Engineer: The target is a transcriptional activator, or possibly one domain of it: MNDKAFKETEYYLYNHKNLEALNNITDIKIKALKNDISLRAIGYEEKTGPTNKFNSDVENEVVRREKIIIPEIEKLELEKNKRIMIAGIVDNFLMTLDEYQKQIIELRYFTKPKTSWISIAQQLNKSEPQCQRDKNQLVDQLYKLINR
The starting binder is a nanobody, numbered sequentially along its chain: DVQLVESGGGLVQPGGSLRLSCAASGFNFFFSQMGWFRQAPGKEREFIGAIMGASGITYYADSEQGRFTISRDNSKNTLYLQMNSLRPEDTAVYYCAKQKKWSSFYLTLETADYWGQGTLVTVSS

A model of the two together, with the target as the first chain:
């Protein structure tokens, strides 16, 4: 597993308890885009009589809506759904772990501020290199579940 | 403000069934881990089971023997406990609880930050 894939998988673990906030931010972006469409539609309804400028403005707004705004809303909705799907995969994965493995994940990824490897090793009565190797194996296992 | 209001308790005969409800408000219900506890007279409050936020995955105390089922209705912000094959030893005050946002993986007495007032279930022969 390359460094980018490893970091992406750790991102999902670090942010597992932050899923609500991330989806709320995405909802704010979606709401703003929907409001933009509504405000521009109102503006076009106020115009009277066809003109070359009026027809060009309508054509430009249809293109912007269909080619830019609606696809961006769809992309943001997909991002929200992906976060929820990945959260379910993480929950199922964590349910399969033994207590030692759960403690590694809890202390490193679900604790704020994150627990140092020295402290994790002391709490779990293991060496730092062993805890880090076990963490790397857990991250690799989760990566394979997310990308199957 | 966070509010949890249990209902559905009452008197039931052994072998009977009862469904408890917990109406929730003041927080994002979908993303919150919640669960059920009970406290029999003279005993410590004990964990029954919980439902994960977002995923909706449920888990139960090791002592649970499959008679109780946790579910939720996100459209009504309501958590449920379905209790079947009730026994006199199930007599207790039943509480719903919400987990602290930045806490451990499991809901426990220590990780719960809000509780309902409780609803009494009496199983009497």
């Amino acid at each position: 597993m390359n460094d980018k894939a490893f970091k992406e998988t750790e991102y999902y673990l670090y942010n597992h308890k932050n899923l609500e906030a991330l989806n709320n931010i995405t909802d704010i972006k979606i709401k703003a885009l929907k409001n933009d469409i509504s405000l521009r539609a109102i503006g076009y309804e106020e115009k009277t009589g066809p003109t070359n400028k009026f027809n060009s403005d309508v054509e430009n707004e249809v293109v912007r809506r269909e080619k830019i705004i609606i696809p961006e809303i769809e992309k943001l909705e997909l991002e929200k759904n992906k976060r929820i799907m990945i959260a379910g995969i993480v929950d199922n994965f964590l349910m399969t772990l033994d207590e030692y493995q759960k403690q590694i994940i809890e202390l490193r990824y679900f604790t704020k501020p994150k627990t140092s490897w020295i402290s994790i090793a002391q709490q779990l009565n293991k060496s730092e290199p062993q805890c880090q190797r076990d963490k790397n194996q857990l991250v690799d296992q989760l990566y394979k579940l997310i990308n199957r | 403000d966070v509010q949890l209001v249990e209902s559905g308790g009452g008197l039931v005969q052994p072998g009977g069934s009862l469904r408890l409800s917990c109406a929730a408000s003041g927080f994002n219900f979908f993303f919150s881990q919640m669960g059920w506890f009970r406290q029999a007279p003279g005993k410590e409050r004990e964990f029954i089971g919980a439902i994960m936020g977002a995923s909706g995955i449920t888990y139960y105390a090791d002592s649970e023997q499959g008679r109780f089922t946790i579910s939720r209705d996100n459209s009504k912000n309501t958590l449920y406990l379905q209790m079947n094959s009730l026994r006199p030893e199930d007599t207790a005050v039943y509480y719903c609880a919400k987990q602290k946002k930045w806490s451990s993986f499991y809901l426990t007495l220590e990780t719960a930050d809000y509780w309902g007032q409780g609803t009494l279930v009496t199983v009497s022969s």
Where does it sit?

Analyst: On a largely helical surface. CDR1 meets target Leu19, Glu20, Asn23 and Ile84; CDR2 meets Asp91, Asn92 and Met95; CDR3 spans Lys17, Asn18, Leu94, Met95, Lys102, Glu106 and Lys112. All structures and binding outcomes here are computed predictions, not measurements. Each trial alters the template, meaning the best design so far, and is compared with it.

Engineer: The first trial puts methionine in place of Ser104 in CDR3, which has a backbone hydrogen bond with target Lys17. What happens?

Analyst: It is predicted to be strongly deleterious, with no reliable binding pose. The loop may lack room for a long side chain here.

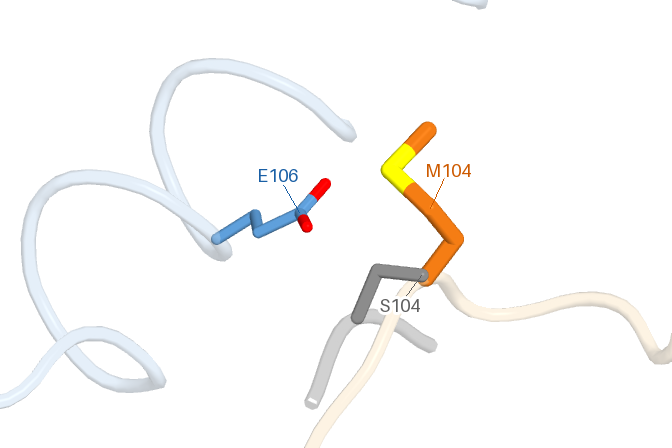
Methionine in place of Ser104 near target Glu106, with the old side chain gray, the new one orange and target residues blue. Throughout, dashed lines are the polar contacts of just the one model drawn; the text goes by what most predictions agree on, which may be fewer bonds.

Engineer: What about aspartate in place of Ser55 in CDR2? The serine touches target Asp91 and hydrogen-bonds to it.

Analyst: Predicted affinity is far lower, and the nanobody's placement becomes uncertain. Aspartate removes a hydrogen-bond donor and probably sets two negative charges against each other.

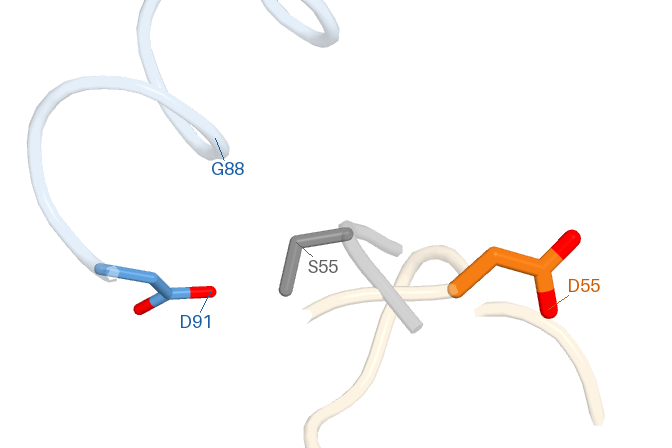
Aspartate in place of Ser55, overlaid on the template's pose, with target Gly88 and Asp91.

Engineer: And tyrosine in place of Ile57, a CDR2 residue resting against target Asp91 and Asn92?

Analyst: That variant is predicted to bind more weakly. The pose shifts, with the tyrosine touching target Leu19, Glu20 and Ile84 and hydrogen-bonding to Asn23. Binder Ala54 gains a backbone hydrogen bond to target Asp91, but binder Ser55 loses its bond there. Target Glu20 also loses its hydrogen bond with binder Asn28 and its contact with binder Phe31. Accommodating the ring seems to cost more than it returns.

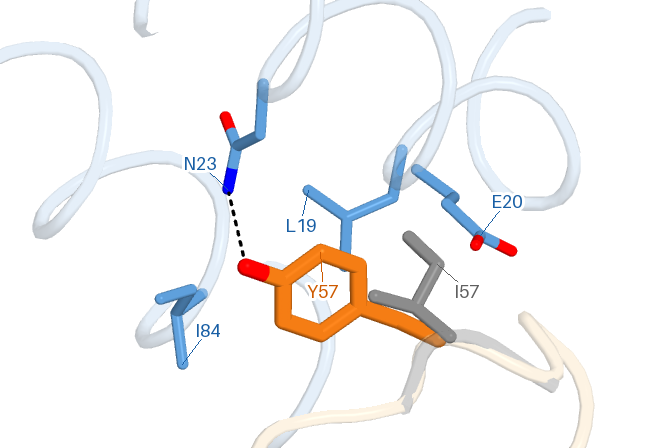
Tyrosine in place of Ile57, with the template overlaid on the new pose, beside target Leu19, Glu20, Asn23 and Ile84.

Engineer: In CDR3, Trp102 lies against target Lys17, Asn18 and Lys112. How does glutamate fare in its place?

Analyst: It is computed to be highly unfavorable, and no convincing complex emerges. An acid might seem suited to two lysines, but lysines also have long hydrocarbon stems, which probably favor a broad ring.

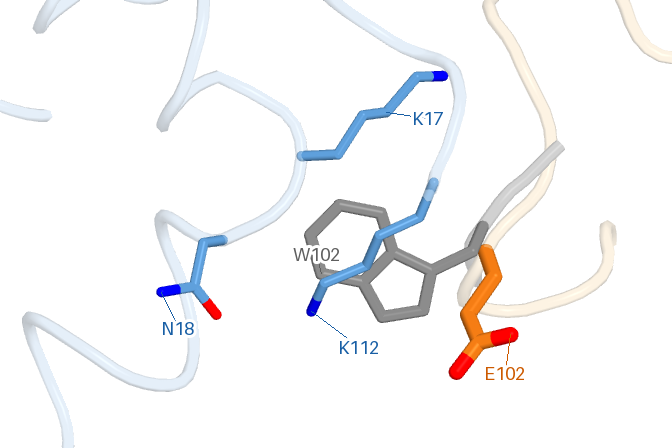
Glutamate in place of Trp102, overlaid on the template's pose, with target Lys17, Asn18 and Lys112.

Engineer: Next is valine in place of Met52, which touches target Met95 from CDR2.

Analyst: This is predicted to diminish binding sharply, leaving no dependable pose. Short, branched valine may be unable to reach where flexible methionine does.

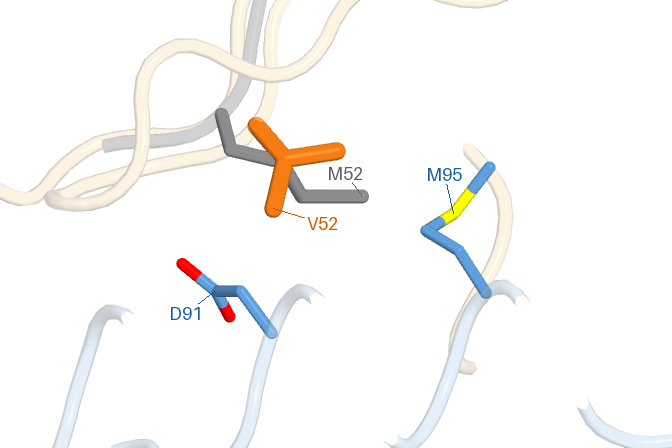
Valine in place of Met52, with target Asp91 and Met95.

Engineer: What of arginine in place of Tyr106? That CDR3 tyrosine leans on target Lys102 and hydrogen-bonds to it.

Analyst: The variant is predicted to bind far more weakly, and its contacts cannot be assigned with confidence. Trading an aromatic ring for a positive charge beside a lysine is a plausible cause.

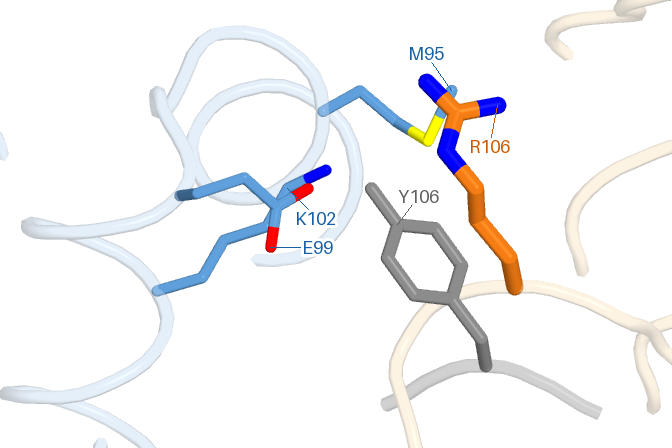
Arginine in place of Tyr106, with target Met95, Glu99 and Lys102.

Engineer: Over in CDR1, Phe30 contacts target Ile84. Suppose leucine takes its place.

Analyst: Predicted affinity is much lower, with no settled pose. Leucine is still hydrophobic, so the size or flat shape of the ring seems to matter.

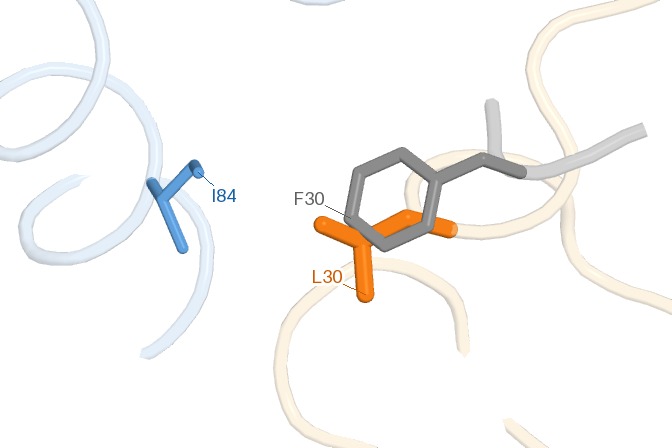
Leucine in place of Phe30, with target Ile84.

Engineer: And lysine in place of Ser103, a CDR3 residue that only grazes target Lys17 and Glu106?

Analyst: That is predicted to be severely deleterious. No trustworthy pose results, and the serine's sparse contacts don't explain why. A long, charged side chain might disturb the loop's fit.

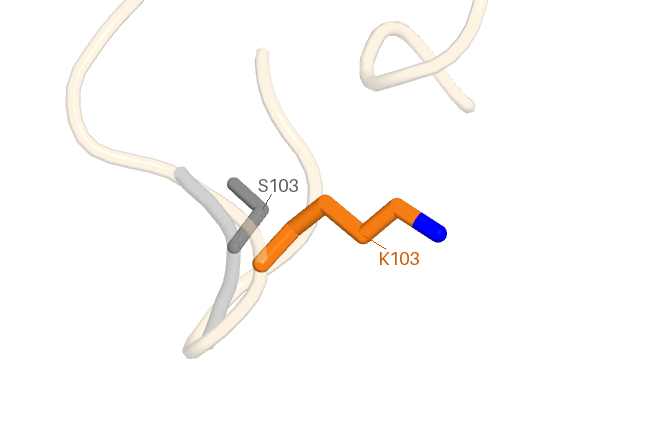
Lysine in place of Ser103, overlaid on the template's pose, with no target residue close enough to draw.

Engineer: Back at Ser104, with its backbone bond to target Lys17, what does aspartate do?

Analyst: It is computed to be very unfavorable, again without a reliable pose. Since methionine and aspartate differ so much, the position may need serine's small size, and nearby target Glu106 could also repel an acid.

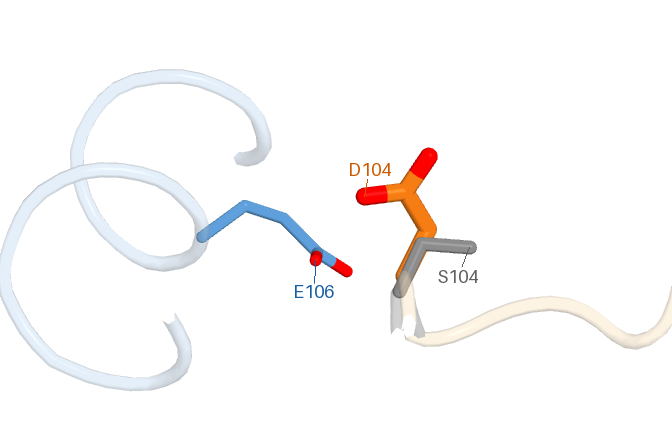
Aspartate in place of Ser104, overlaid on the template's pose, with target Glu106.

Engineer: How about glutamine in place of Trp102, the ring against target Lys17, Asn18 and Lys112?

Analyst: Binding is predicted to be greatly diminished, and the arrangement is unresolved. Neutral glutamine fares like glutamate, which points to the missing ring more than to charge.

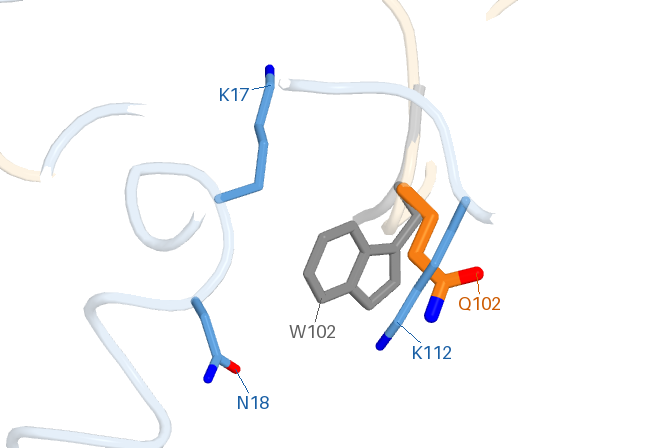
Glutamine in place of Trp102, overlaid on the template's pose, with target Lys17, Asn18 and Lys112.

Engineer: Phe105 in CDR3 sits on target Leu94 and Met95, with a backbone hydrogen bond to Glu106. What follows from leucine in its place?

Analyst: Predicted affinity is lower. The nanobody adopts a different pose, where the leucine meets target Met85 and Gly88. The aromatic ring probably helps anchor the original arrangement.

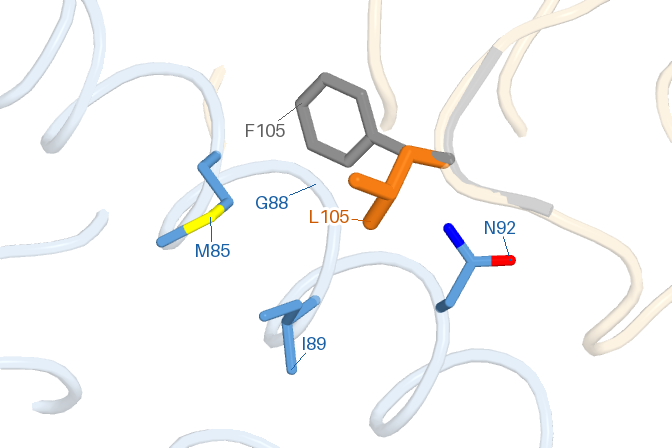
Leucine in place of Phe105, with the template overlaid on the new pose, beside target Met85, Gly88, Ile89 and Asn92.

Engineer: And arginine in place of Phe30, the partner of target Ile84?

Analyst: The substitution is predicted to be strongly deleterious, with no credible pose. A charged group is likely a poor match for isoleucine, and together with the leucine result this suggests a preference for the ring.

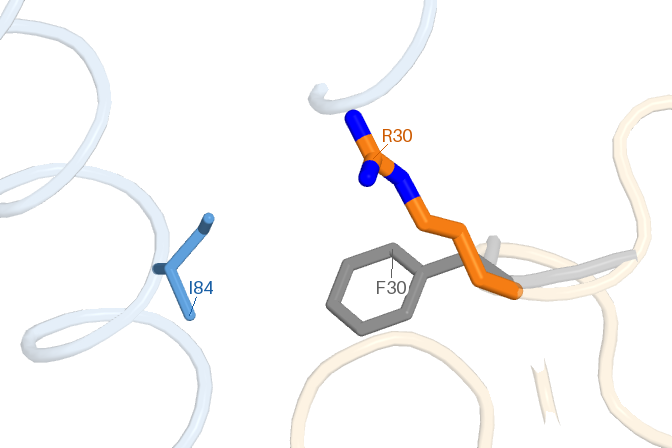
Arginine in place of Phe30, overlaid on the template's pose, with target Ile84.

Engineer: What about asparagine in place of Met52, next to target Met95?

Analyst: This variant is predicted to bind much more weakly, and its placement is uncertain. Polar asparagine and nonpolar valine both lack methionine's reach, which may be the shared problem. The starting design remains the template.

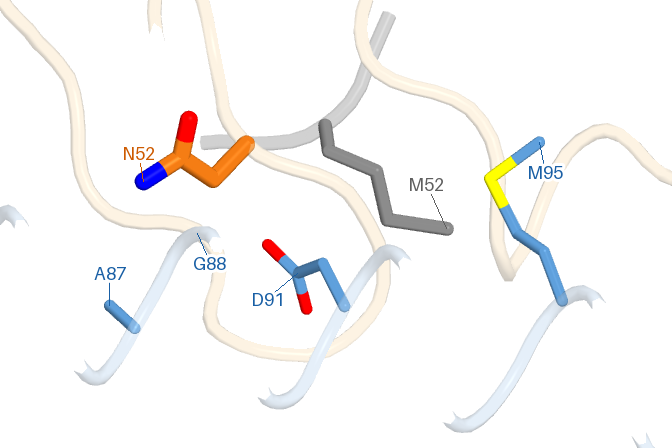
Asparagine in place of Met52, with target Ala87, Gly88, Asp91 and Met95.

Engineer: Then comes valine in place of Ala54 in CDR2, where the alanine just brushes target Leu19.

Analyst: That is predicted to boost binding. Valine nestles against target Ile84 and Ala87, although binder Asn28 loses its hydrogen bond to target Glu20 and binder Met52 its contact with target Met95. Covering that nonpolar patch with two more methyl groups apparently outweighs the losses. This variant becomes the template.

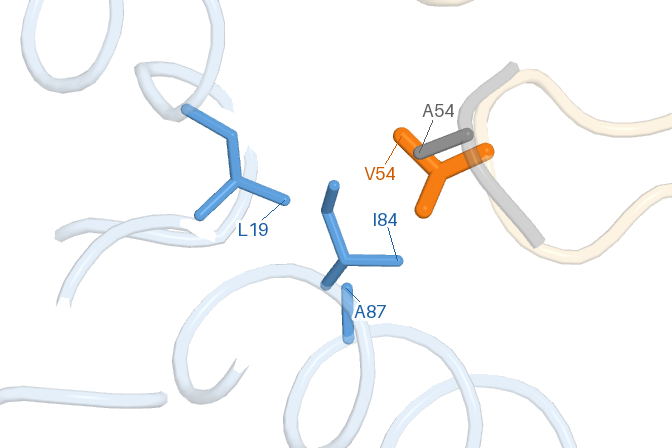
Valine in place of Ala54, with target Leu19, Ile84 and Ala87.

Engineer: In this template, Ser103 lightly touches target Lys17 and Phe110. What does isoleucine do in its place?

Analyst: It is computed to be unfavorable. Isoleucine only skims target Lys17, Glu106 and Phe110, while binder Val54 loses contact with target Ala87. The bulk seems to add little and may nudge CDR2 out of position. The template keeps its serine.

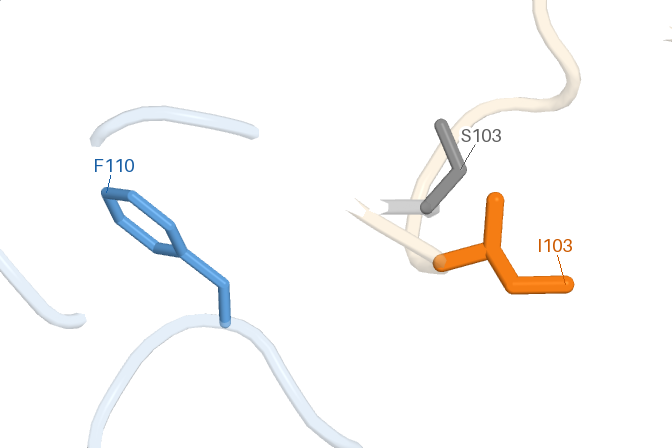
Isoleucine in place of Ser103, with target Phe110.

Engineer: And glycine in place of Ser103, starting from those same faint contacts?

Analyst: Glycine is predicted to be beneficial. Its backbone hydrogen-bonds to the backbone of target Phe110, and binder Tyr106 gains contact with target Met95. Without a side chain, the loop can probably bend more freely and approach more closely. Gly103 joins Val54 in the template.

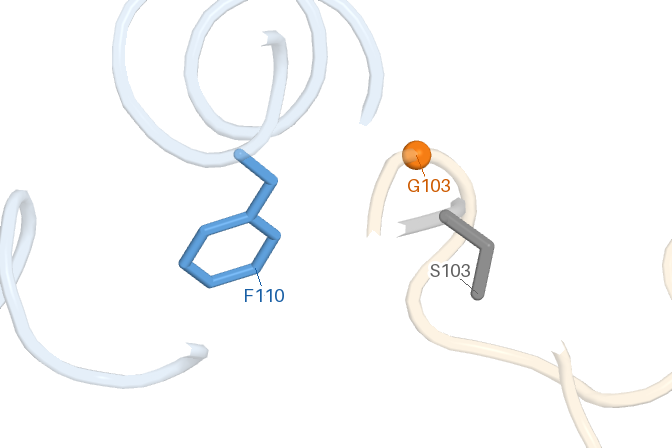
Glycine in place of Ser103, with target Phe110.

Engineer: What about leucine in place of Gly103, which makes that backbone bond with target Phe110?

Analyst: Predicted affinity is far lower. The bond disappears, and leucine makes only glancing contact with target Lys17 and Glu106. Binder Lys101 and Ser104 lose their hydrogen bonds to target Asn18 and Lys17, respectively, and binder Phe105 comes away from target Asp91. As with lysine and isoleucine, bulk here probably keeps CDR3 from seating well.

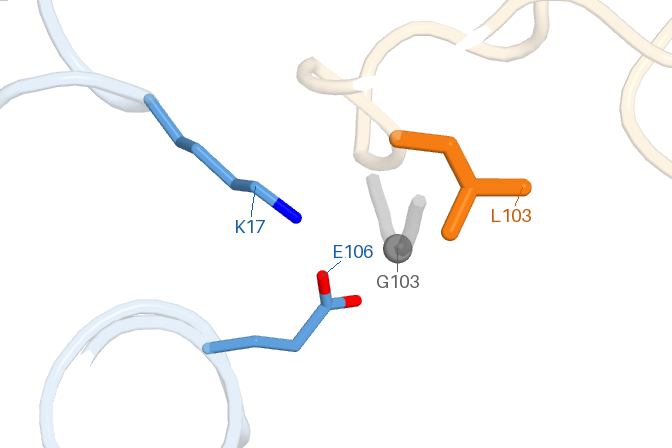
Leucine in place of Gly103, with the template overlaid on the new pose, beside target Lys17 and Glu106.

Engineer: Which design is best overall?

Analyst: The one with valine in place of Ala54 and glycine in place of Ser103. It is predicted to bind far more tightly than the starting design, and its interface is modelled with confidence. Its sequence is: DVQLVESGGGLVQPGGSLRLSCAASGFNFFFSQMGWFRQAPGKEREFIGAIMGVSGITYYADSEQGRFTISRDNSKNTLYLQMNSLRPEDTAVYYCAKQKKWGSFYLTLETADYWGQGTLVTVSS

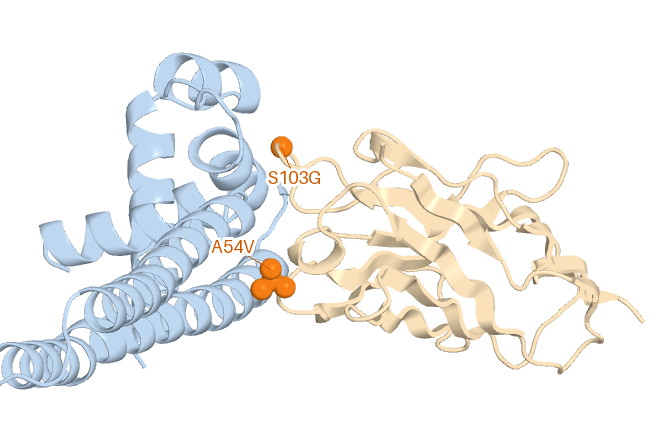
The whole final complex, with the target pale blue, the binder pale orange and the changed residues, Val54 and Gly103, as orange spheres.

Engineer: So what does this target want from a binder?

Analyst: The predictions favor aromatic residues at several binder positions: Phe30 on target Ile84, Trp102 against target Lys17, Asn18, Phe110 and Lys112, Phe105 on the patch around target Leu94 and Met95, and Tyr106 against target Met95 and Lys102. Binder Phe31 and Tyr59 also make contacts, though no trial varies them.

In CDR2 they favor a long, nonpolar Met52, a compact hydrophobic Val54 against target Ile84 and Ala87, a hydrogen-bond donor such as Ser55 for target Asp91, and isoleucine over tyrosine at 57. In CDR3 they favor small residues between the rings, with Gly103 and Ser104 making backbone hydrogen bonds to target Phe110 and Lys17.

They argue against removing the tested rings, shortening binder Met52, adding bulk at binder positions 103 or 104, and placing a like charge beside target Asp91 or Lys102.